Side-chain requirements for an antibody Fv against a Hafnia alvei transcriptional regulator

The site on this transcriptional regulator from Hafnia alvei is largely helical and mixes lysine, arginine and glutamine side chains with a few hydrophobic ones. A binder must cover the nonpolar surface while compensating each polar group that it strips of water. All structures and outcomes here are computed, and no design has been made or assayed.

Target sequence: MDLKTYLKSNRITQQQFADIVGCSQSSISSVIKGKSKFGPETAVEVAAATNYEVTPHELRPTIFIRPTDGIPEEHQNTTKEN

Starting Fv: VH: QVQLVQSGAEVKKPGSSVKVSCKASGGSISNGGSSWVRQAPGQGLEWMGWIFPILRTTNYAQKFQGRVIITADESSNTAYMELNSLKSEDTAVYYCAKDEPDYDDDDEEADASILNIWGQGTMVTVSS VL: DIVLTQTPLSLPVSLGDQASISCRSSQSLDDDKGDSRLHWYLQKPGQSPKLLIYKASNRFSGVPDRFSGSGSGTDFTLKISRVEAEDLGVYFCSQRYQDLRLTFGAGTKLELK

This is the structural model for those sequences.
């Protein structure tokens, strides 16, 4: 899912998320508005923070070309927990 | 609206531990963040830490770092605060509280800097 | 951490009086959006704290209009235009500006003379 939808559905503010992932709220707002893009490392960190509900592919489709690119194997199939 | 119901009062000896539960109803414990705040008899409010369960992230006040563990269990819809190595000065009412922001579709900068939902409190008495 | 200093610590009043409570922050609570991250809570005897005012001046849902908040930067004020018996209790200012870490003022006890 996209990052805006993820934050809204989980009742997490952009400022809360920014503080947790270690970036500015302005950066998150700019990316959500389509005015900028996360770098590839930040995209992986953001995706990881969402437990891959937002994927690196969804954040940077030109870098993470396949839907599972940048996702650790244990997270690519939710039925394979533990 | 989300409601928070906490576990009952406890009497503990110095050096032991306590684990207070906070069960959510009318919403998910995993939505947004939850904080723990305590109040010694006749004293002010003291923030202990927060958890964002979906983000798997915690933050503790420096005073409690190393003694407090805050967790959440989605299956029971319950948050927990565990305080170790209890001392008599840990005698207090312990509250859980949630920041449920007023999140608008058009408000990309919604603020959740408030605690608008509070549990009823849990008295923990530490005595020999 | 940000220190909040409340004055007075005890405020004896008669019903119908105007009451004024001050909160001073060790550093500015103004954010880059022009909001002040200072909030007010009331704790009535035997109850959990309740949110009254958020972001310095906004009344929370269900809070009577006799409560008003003002201020910015480091200096904030809570006013009650006409004190009622249900307003008695301890008032706390609070901030959650940086790192989502909270601090509270020491409280102001509003009590009958």
């Amino acid at each position: 899912m996209d990052l805006k939808t993820y934050l809204k559905s989980n009742r997490i503010t952009q400022q809360q998320f920014a503080d947790i992932v270690g970036c500015s709220q302005s950066s998150i707002s700019s990316v959500i508005k389509g005015k900028s893009k996360f770098g590839p490392e930040t995209a992986v960190e953001v995706a990881a923070a969402t437990n891959y509900e937002v994927t690196p592919h969804e954040l940077r489709p030109t870098i993470f070309i396949r839907p599972t690119d940048g996702i650790p194997e244990e997270h690519q199939n939710t039925t394979k927990e533990n | 609206q989300v409601q928070l119901v906490q576990s009952g009062a406890e009497v503990k000896k110095p050096g032991s531990s306590v684990k207070v539960s906070c069960k959510a109803s009318g919403g998910s414990i995993s939505n947004g963040g939850s904080s723990w705040v305590r109040q010694a008899p006749g004293q002010g409010l003291e923030w202990m830490g927060w958890i964002f369960p979906i983000l798997r992230t915690t933050n503790y006040a420096q005073k409690f770092q190393g003694r407090v563990i805050i967790t959440a269990d989605e299956s029971s819809n319950t948050a927990y605060m565990e305080l170790n190595s209890l001392k008599s000065e840990d005698t207090a009412v312990y509250y859980c509280a949630k920041d449920e922001p007023d999140y608008d579709d058009d408000d990309e900068e919604a603020d959740a800097s408030i605690l608008n939902i509070w549990g009823q409190g849990t008295m923990v008495t530490v005595s020999s | 951490d940000i220190v909040l200093t409340q004055t007075p610590l005890s405020l004896p009043v008669s019903l119908g009086d105007q009451a004024s409570i001050s909160c001073r922050s060790s550093q500015s609570l103004d954010d880059d959006k022009g909001d002040s991250r200072l909030h007010w809570y009331l704790q009535k005897p035997g109850q959990s704290p309740k949110l009254l005012i958020y972001k310095a001046s906004n009344r929370f849902s269900g809070v009577p209009d006799r409560f008003s908040g003002s201020g910015s930067g480091t200096d904030f004020t809570l006013k009650i235009s006409r004190v009622e018996a249900e307003d008695l209790g301890v008032y706390f200012c609070s901030q959650r500006y940086q790192d989502l870490r909270l601090t509270f003022g020491a409280g102001t006890k509003l009590e009958l003379k």

Numbering is sequential along each chain. Binder residues are marked heavy-chain or light-chain, and unmarked residues belong to the target. In the starting model, heavy-chain CDR-H1 meets Asn10 and Arg11, CDR-H2 covers a patch around Ile12, Phe17 and Ile20, and the acidic CDR-H3 reaches Lys4, Lys8 and Arg11. Each candidate is compared with the parent sequence, meaning the best design so far.

Heavy-chain G32S + light-chain D99G scores below the parent sequence. Originally, heavy-chain Gly32 makes a backbone hydrogen bond with Asn10, and light-chain Asp99 only grazes Asp19. The candidate cannot be placed reliably on the target, so its contacts offer no explanation.

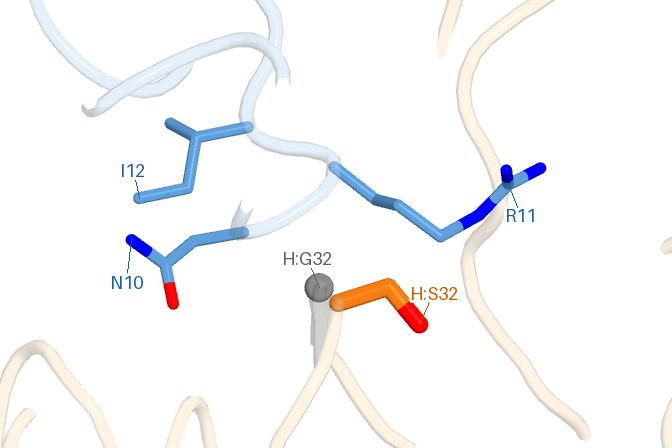
Heavy-chain G32S near Asn10, Arg11 and Ile12, with the old side chain gray, the new one orange and target residues blue. Dashes in these pictures mark polar contacts in a single prediction; the description keeps to bonds found in a majority of the models.

Heavy-chain L55F + light-chain L100A scores far below the parent sequence. Heavy-chain Leu55 normally rests against Ile12, Phe17 and Ile20, and light-chain Leu100 against Gln16 and Asp19. No dependable complex emerges. The ring may crowd the first site, or alanine may underfill the second.

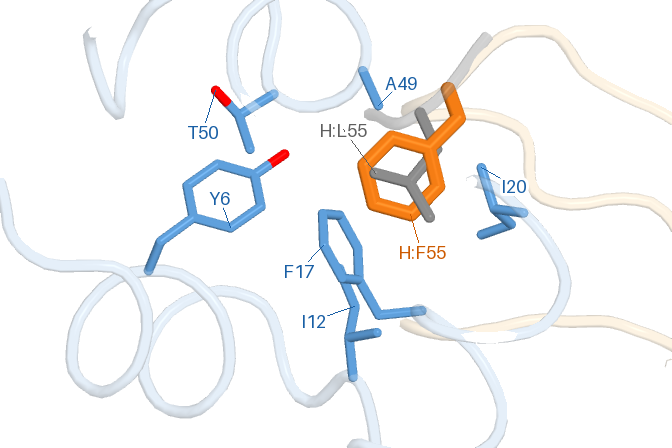
Heavy-chain L55F with Tyr6, Ile12, Phe17 and Ile20.

The candidate with heavy-chain F52Y + L55P also scores far below, and its binding geometry is uncertain. Tyrosine adds a hydroxyl to the ring that covered Gln16 and Ile20, while proline shortens the neighboring hydrophobic contact and constrains CDR-H2. Either could be responsible.

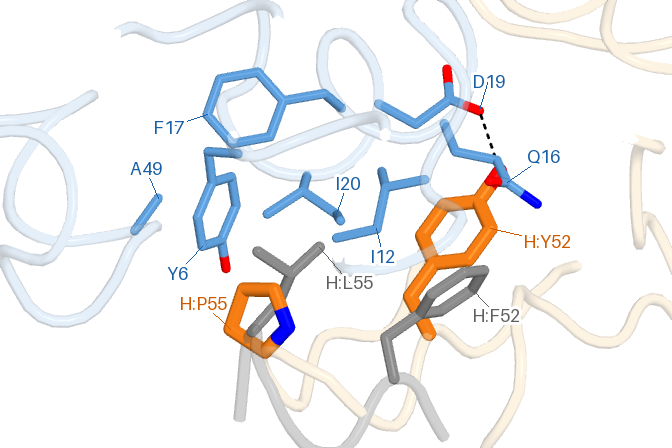
Heavy-chain F52Y + L55P with Ile12, Gln16, Phe17 and Ile20.

With heavy-chain P101G + light-chain L100I, the design scores far below the parent sequence, again without a trustworthy placement. Glycine removes the CDR-H3 ring that lay against Arg11 and Thr13 and probably loosens the loop. Isoleucine keeps the size of leucine but shifts its branch, possibly spoiling the fit at Gln16 and Asp19.

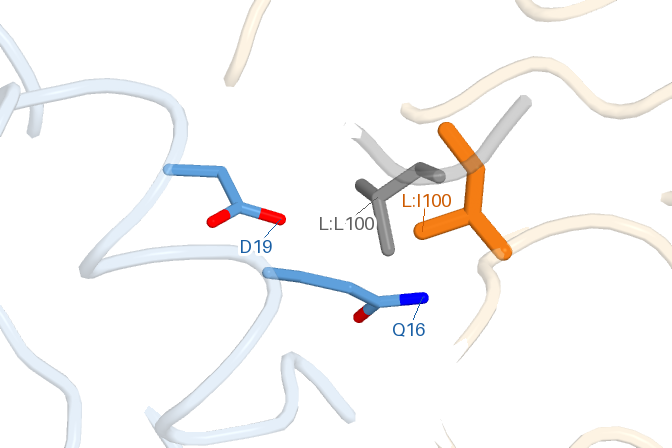
Light-chain L100I beside Gln16 and Asp19.

Heavy-chain N31T + E108D scores above the parent sequence and replaces it. In CDR-H1, heavy-chain Thr31 keeps the contact with Arg11 and adds Asn10. The shorter heavy-chain Asp108 gives up the glutamate's salt bridge to Lys4 and backbone hydrogen bond to Gln14, which it now merely brushes. Threonine is the more plausible source of the gain, but it is not tested alone.

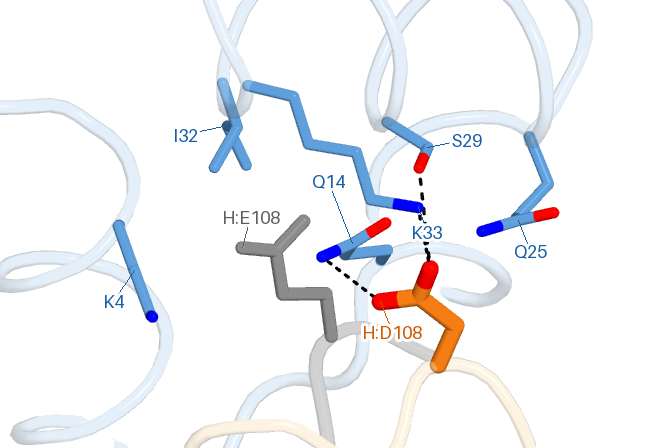
Heavy-chain E108D with Lys4, Gln14 and Gln25.

Heavy-chain T57A + D111E scores above this new parent sequence and is carried forward. Heavy-chain Ala57 is as marginal a neighbor of Ile20 as the threonine was, and heavy-chain Glu111 just reaches Gln15, where the aspartate had no stable partner. Such faint contacts do not explain the improvement.

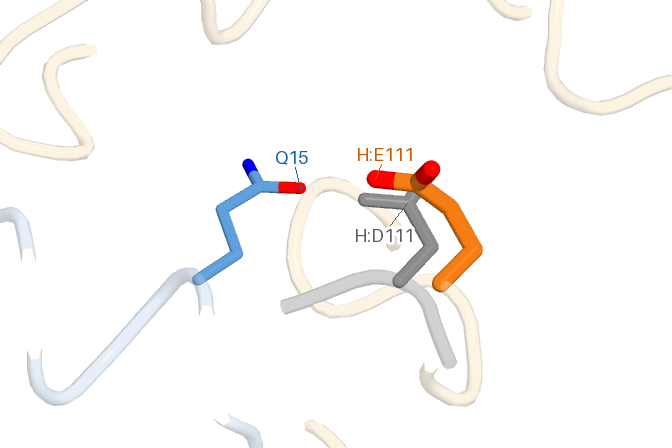
Heavy-chain D111E near Gln15.

Heavy-chain L55R + D102G scores far below the parent sequence. Heavy-chain Asp102 has no persistent contact at this stage, whereas heavy-chain Leu55 touches Tyr6, Ile12, Phe17 and Ile20. The new arrangement is unreliable, but the result fits a patch suited to leucine's shape and nonpolar character, since phenylalanine, proline and arginine all accompany large losses.

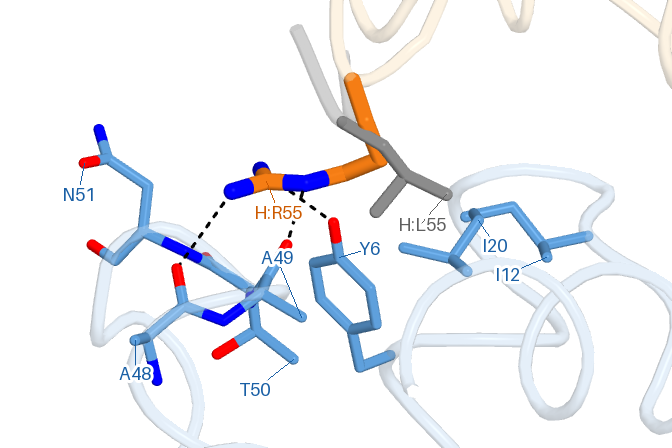
Heavy-chain L55R with Tyr6, Ile12, Ile20 and Ala49.

The heavy-chain I54V + P101V candidate scores above the parent sequence, and both mutations are kept. Heavy-chain Val54 preserves the contact with Asn10. Heavy-chain Val101 still covers Thr13 and now forms a backbone hydrogen bond with Arg11, plausibly because valine has the amide hydrogen that proline lacks. Nearby, heavy-chain Tyr103 gains contact with Leu7 and a hydrogen bond to the Ile12 backbone, although light-chain Arg37 leaves Gln15.

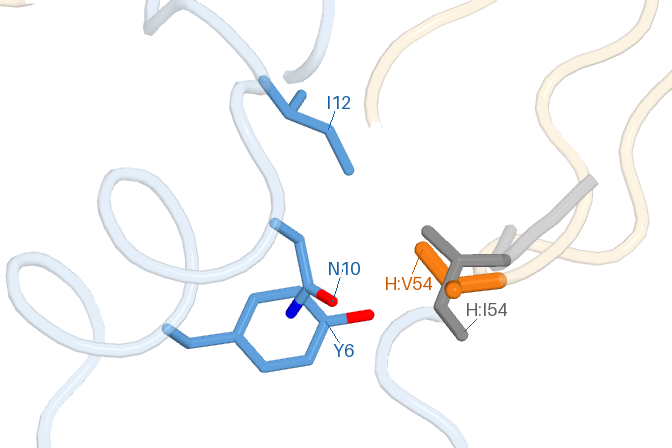
Heavy-chain I54V with Tyr6, Asn10 and Ile12.

Heavy-chain E109D + light-chain Q98K scores above the parent sequence and takes its place. The glutamate had no lasting contact, but heavy-chain Asp109 lies against Gln14 and hydrogen-bonds to its backbone. Light-chain position 98 has no stable partner before or after. Heavy-chain Asp104 also gains a backbone hydrogen bond to Lys8, heavy-chain Asp108 settles against Lys4, and light-chain Arg37 returns to Gln15, suggesting that the shorter acid helps seat CDR-H3.

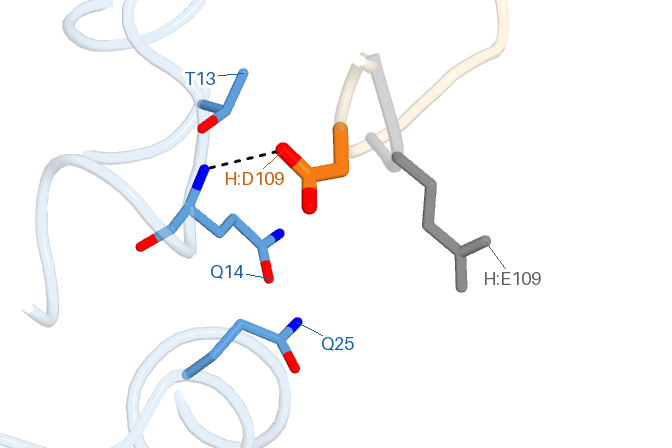
Heavy-chain E109D near Thr13, Gln14 and Gln25, with the old binder overlaid on the new pose.

Heavy-chain E100D + light-chain K33F scores far below the parent sequence. Both mutations add contacts: heavy-chain Asp100 forms a salt bridge with Arg11, which the glutamate no longer engaged, and light-chain Phe33 leans on Gln25, which lysine only skimmed. However, heavy-chain Tyr103 loses its packing with Leu7 and Ile12, and heavy-chain Asp104 its bond to Lys8. The disturbance of CDR-H3 apparently outweighs the additions.

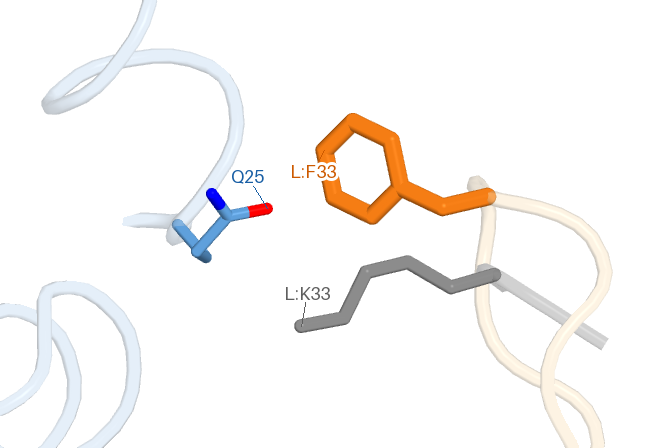
Light-chain K33F beside Gln25.

For heavy-chain Y103L + light-chain Y97W, the candidate scores far below the parent sequence. Heavy-chain Tyr103 spans Leu7, Lys8, Arg11 and Ile12, whereas leucine reaches only Arg11 and cannot make the side-chain hydrogen bond. The backbone bonds from heavy-chain Asp104 and Asp105 to Lys8 also vanish. Light-chain position 97 remains at the fringe of Asp19, so losing the heavy-chain tyrosine is the likelier cause.

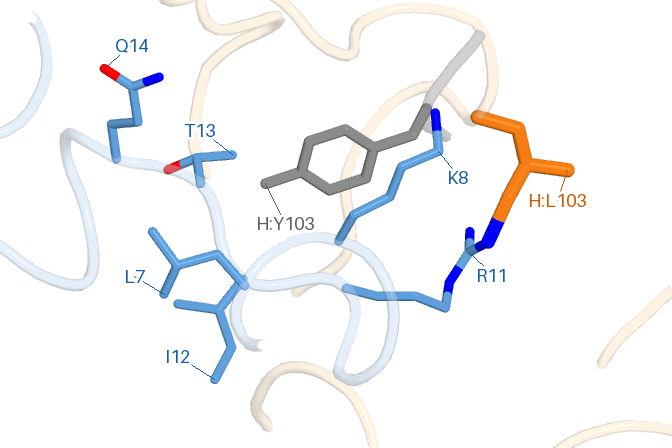
Heavy-chain Y103L with Leu7, Lys8, Arg11 and Ile12.

Heavy-chain Y103D + D107E likewise scores far below. Despite the nearby Lys8 and Arg11, heavy-chain Asp103 holds none of the tyrosine's contacts, and heavy-chain Glu107 loses a glancing contact with Lys4. The salt bridge from heavy-chain Asp108 to Lys4, regained in the parent sequence, disappears too. Opposite charge seems a poor substitute for a broad ring here.

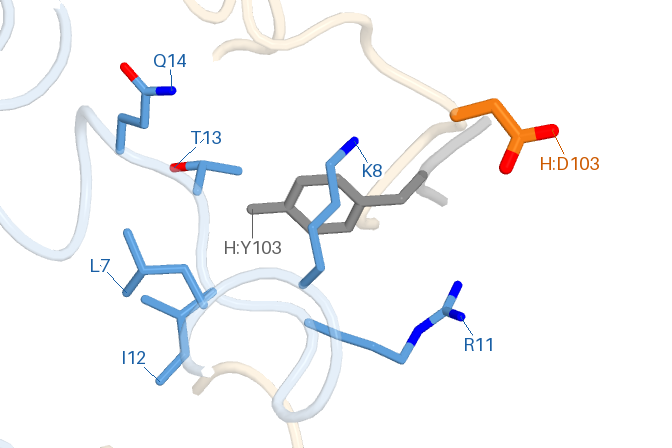
Heavy-chain Y103D with Leu7, Lys8, Arg11 and Ile12.

Heavy-chain D109Q + light-chain R37H scores below the parent sequence. Heavy-chain Gln109 only brushes Gln14 and Gln25, forfeiting the bond to the Gln14 backbone, while light-chain His37 no longer holds Gln15. The backbone bonds to Lys8 are lost as well. Glutamine is as long as the earlier glutamate, which supports a preference for a short side chain at heavy-chain position 109.

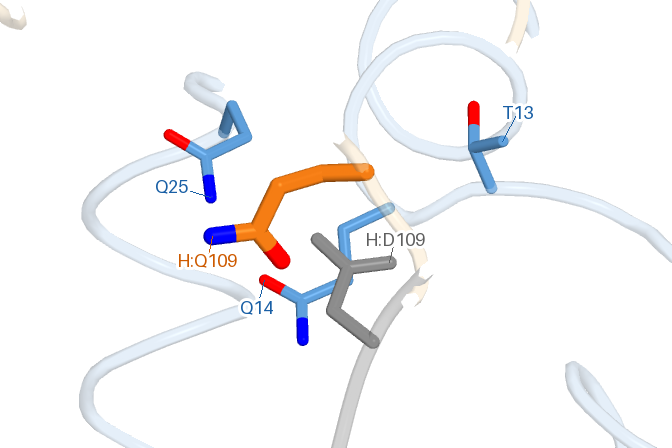
Heavy-chain D109Q near Thr13, Gln14 and Gln25, with the old binder superimposed on the new pose.

The combination heavy-chain G32E + D102E scores far below the parent sequence. Heavy-chain Glu32 forms a salt bridge with Arg11, but the glycine's backbone bond to Asn10 is gone. Heavy-chain Asp102, by now paired with Arg11, becomes a glutamate that scarcely reaches it. In effect, one salt bridge replaces another at the cost of a hydrogen bond.

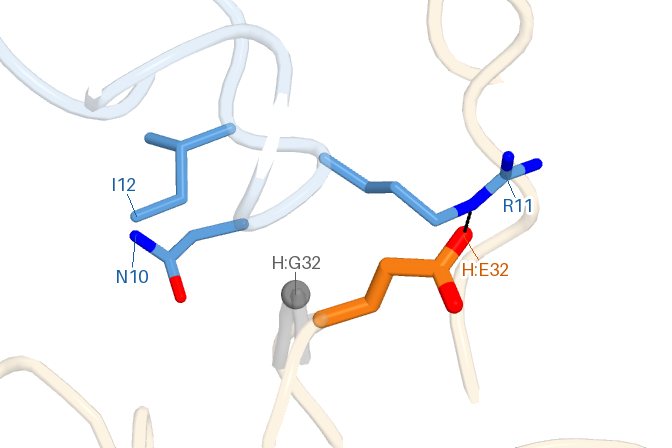
Heavy-chain G32E with Asn10, Arg11 and Ile12.

Heavy-chain Y103F + light-chain R96Y scores below the parent sequence. Heavy-chain Phe103 retains Lys8 and Arg11 but loses Leu7 and Ile12, including the hydrogen bond. The backbone bonds to Lys8 give way, though heavy-chain Asp105 gains a salt bridge there, and light-chain Tyr96 adds only a faint touch on Asp19. The drop is smaller than with leucine or aspartate, suggesting that ring and hydroxyl both contribute.

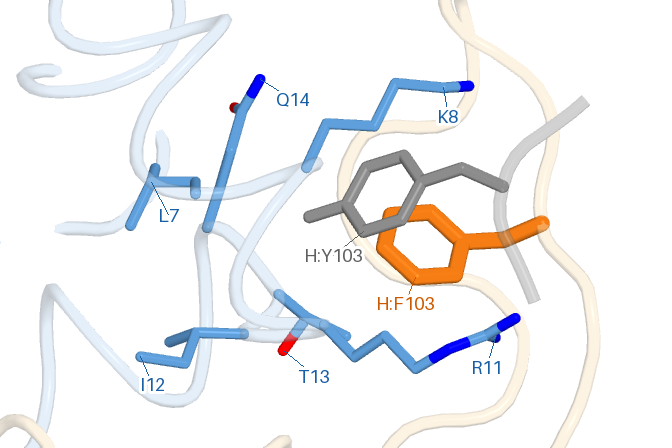
Heavy-chain Y103F with Leu7, Lys8, Arg11 and Ile12.

Heavy-chain G32S + light-chain D99E scores far below the parent sequence. Light-chain Glu99 extends a marginal contact with Asp19 into a backbone hydrogen bond and packing across Gln15, Gln16 and Asp19. Yet heavy-chain Ser32 loses the bond to Asn10, heavy-chain Thr31 leaves that residue too, and CDR-H2 shifts its contacts. Every candidate replacing heavy-chain Gly32 fares worse, so this close backbone approach may tolerate no side chain, although the mutation is never isolated.

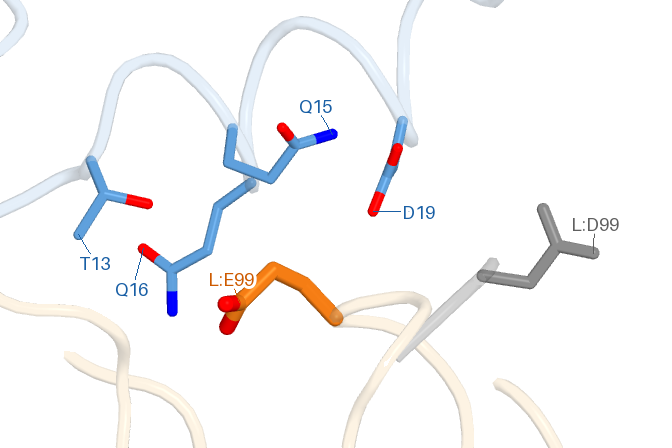
Light-chain D99E near Gln15, Gln16 and Asp19, with the old binder overlaid on the new pose.

The best design carries heavy-chain N31T + I54V + T57A + P101V + E108D + E109D + D111E and light-chain Q98K. It scores far above the starting Fv, and its interface is predicted with confidence.

Final Fv: VH: QVQLVQSGAEVKKPGSSVKVSCKASGGSISTGGSSWVRQAPGQGLEWMGWIFPVLRATNYAQKFQGRVIITADESSNTAYMELNSLKSEDTAVYYCAKDEVDYDDDDDDAEASILNIWGQGTMVTVSS VL: DIVLTQTPLSLPVSLGDQASISCRSSQSLDDDKGDSRLHWYLQKPGQSPKLLIYKASNRFSGVPDRFSGSGSGTDFTLKISRVEAEDLGVYFCSQRYKDLRLTFGAGTKLELK

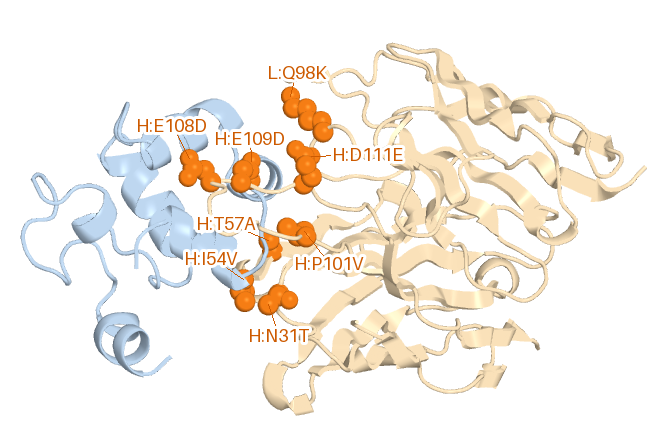
The final complex, with the target pale blue, the binder pale orange and side chains that differ from the start as orange spheres.

The predictions favor a binder that combines fitted hydrophobic contacts with hydrogen bonds to the target's backbone. Heavy-chain Leu55 covers Tyr6, Ile12, Phe17 and Ile20, supported around Ile20 by heavy-chain Trp50 and Phe52 and light-chain Leu100. Heavy-chain position 103 prefers tyrosine, whose ring spans Leu7 to Ile12 and whose hydroxyl can bond to the Ile12 backbone. Heavy-chain Gly32 and Val101 allow backbone bonds with Asn10 and Arg11. Short acids suit the polar surroundings, with heavy-chain Asp102 at Arg11, Asp108 at Lys4 and Asp109 at Gln14, while heavy-chain Asp104 and Asp105 hold Lys8 through backbone bonds.

Because mutations are tested in pairs, these assignments remain inferences. The predictions argue against adding a side chain at heavy-chain position 32, replacing either interface leucine or heavy-chain Tyr103, lengthening heavy-chain Asp102 or Asp109, and gaining a salt bridge at the expense of established packing and backbone bonds.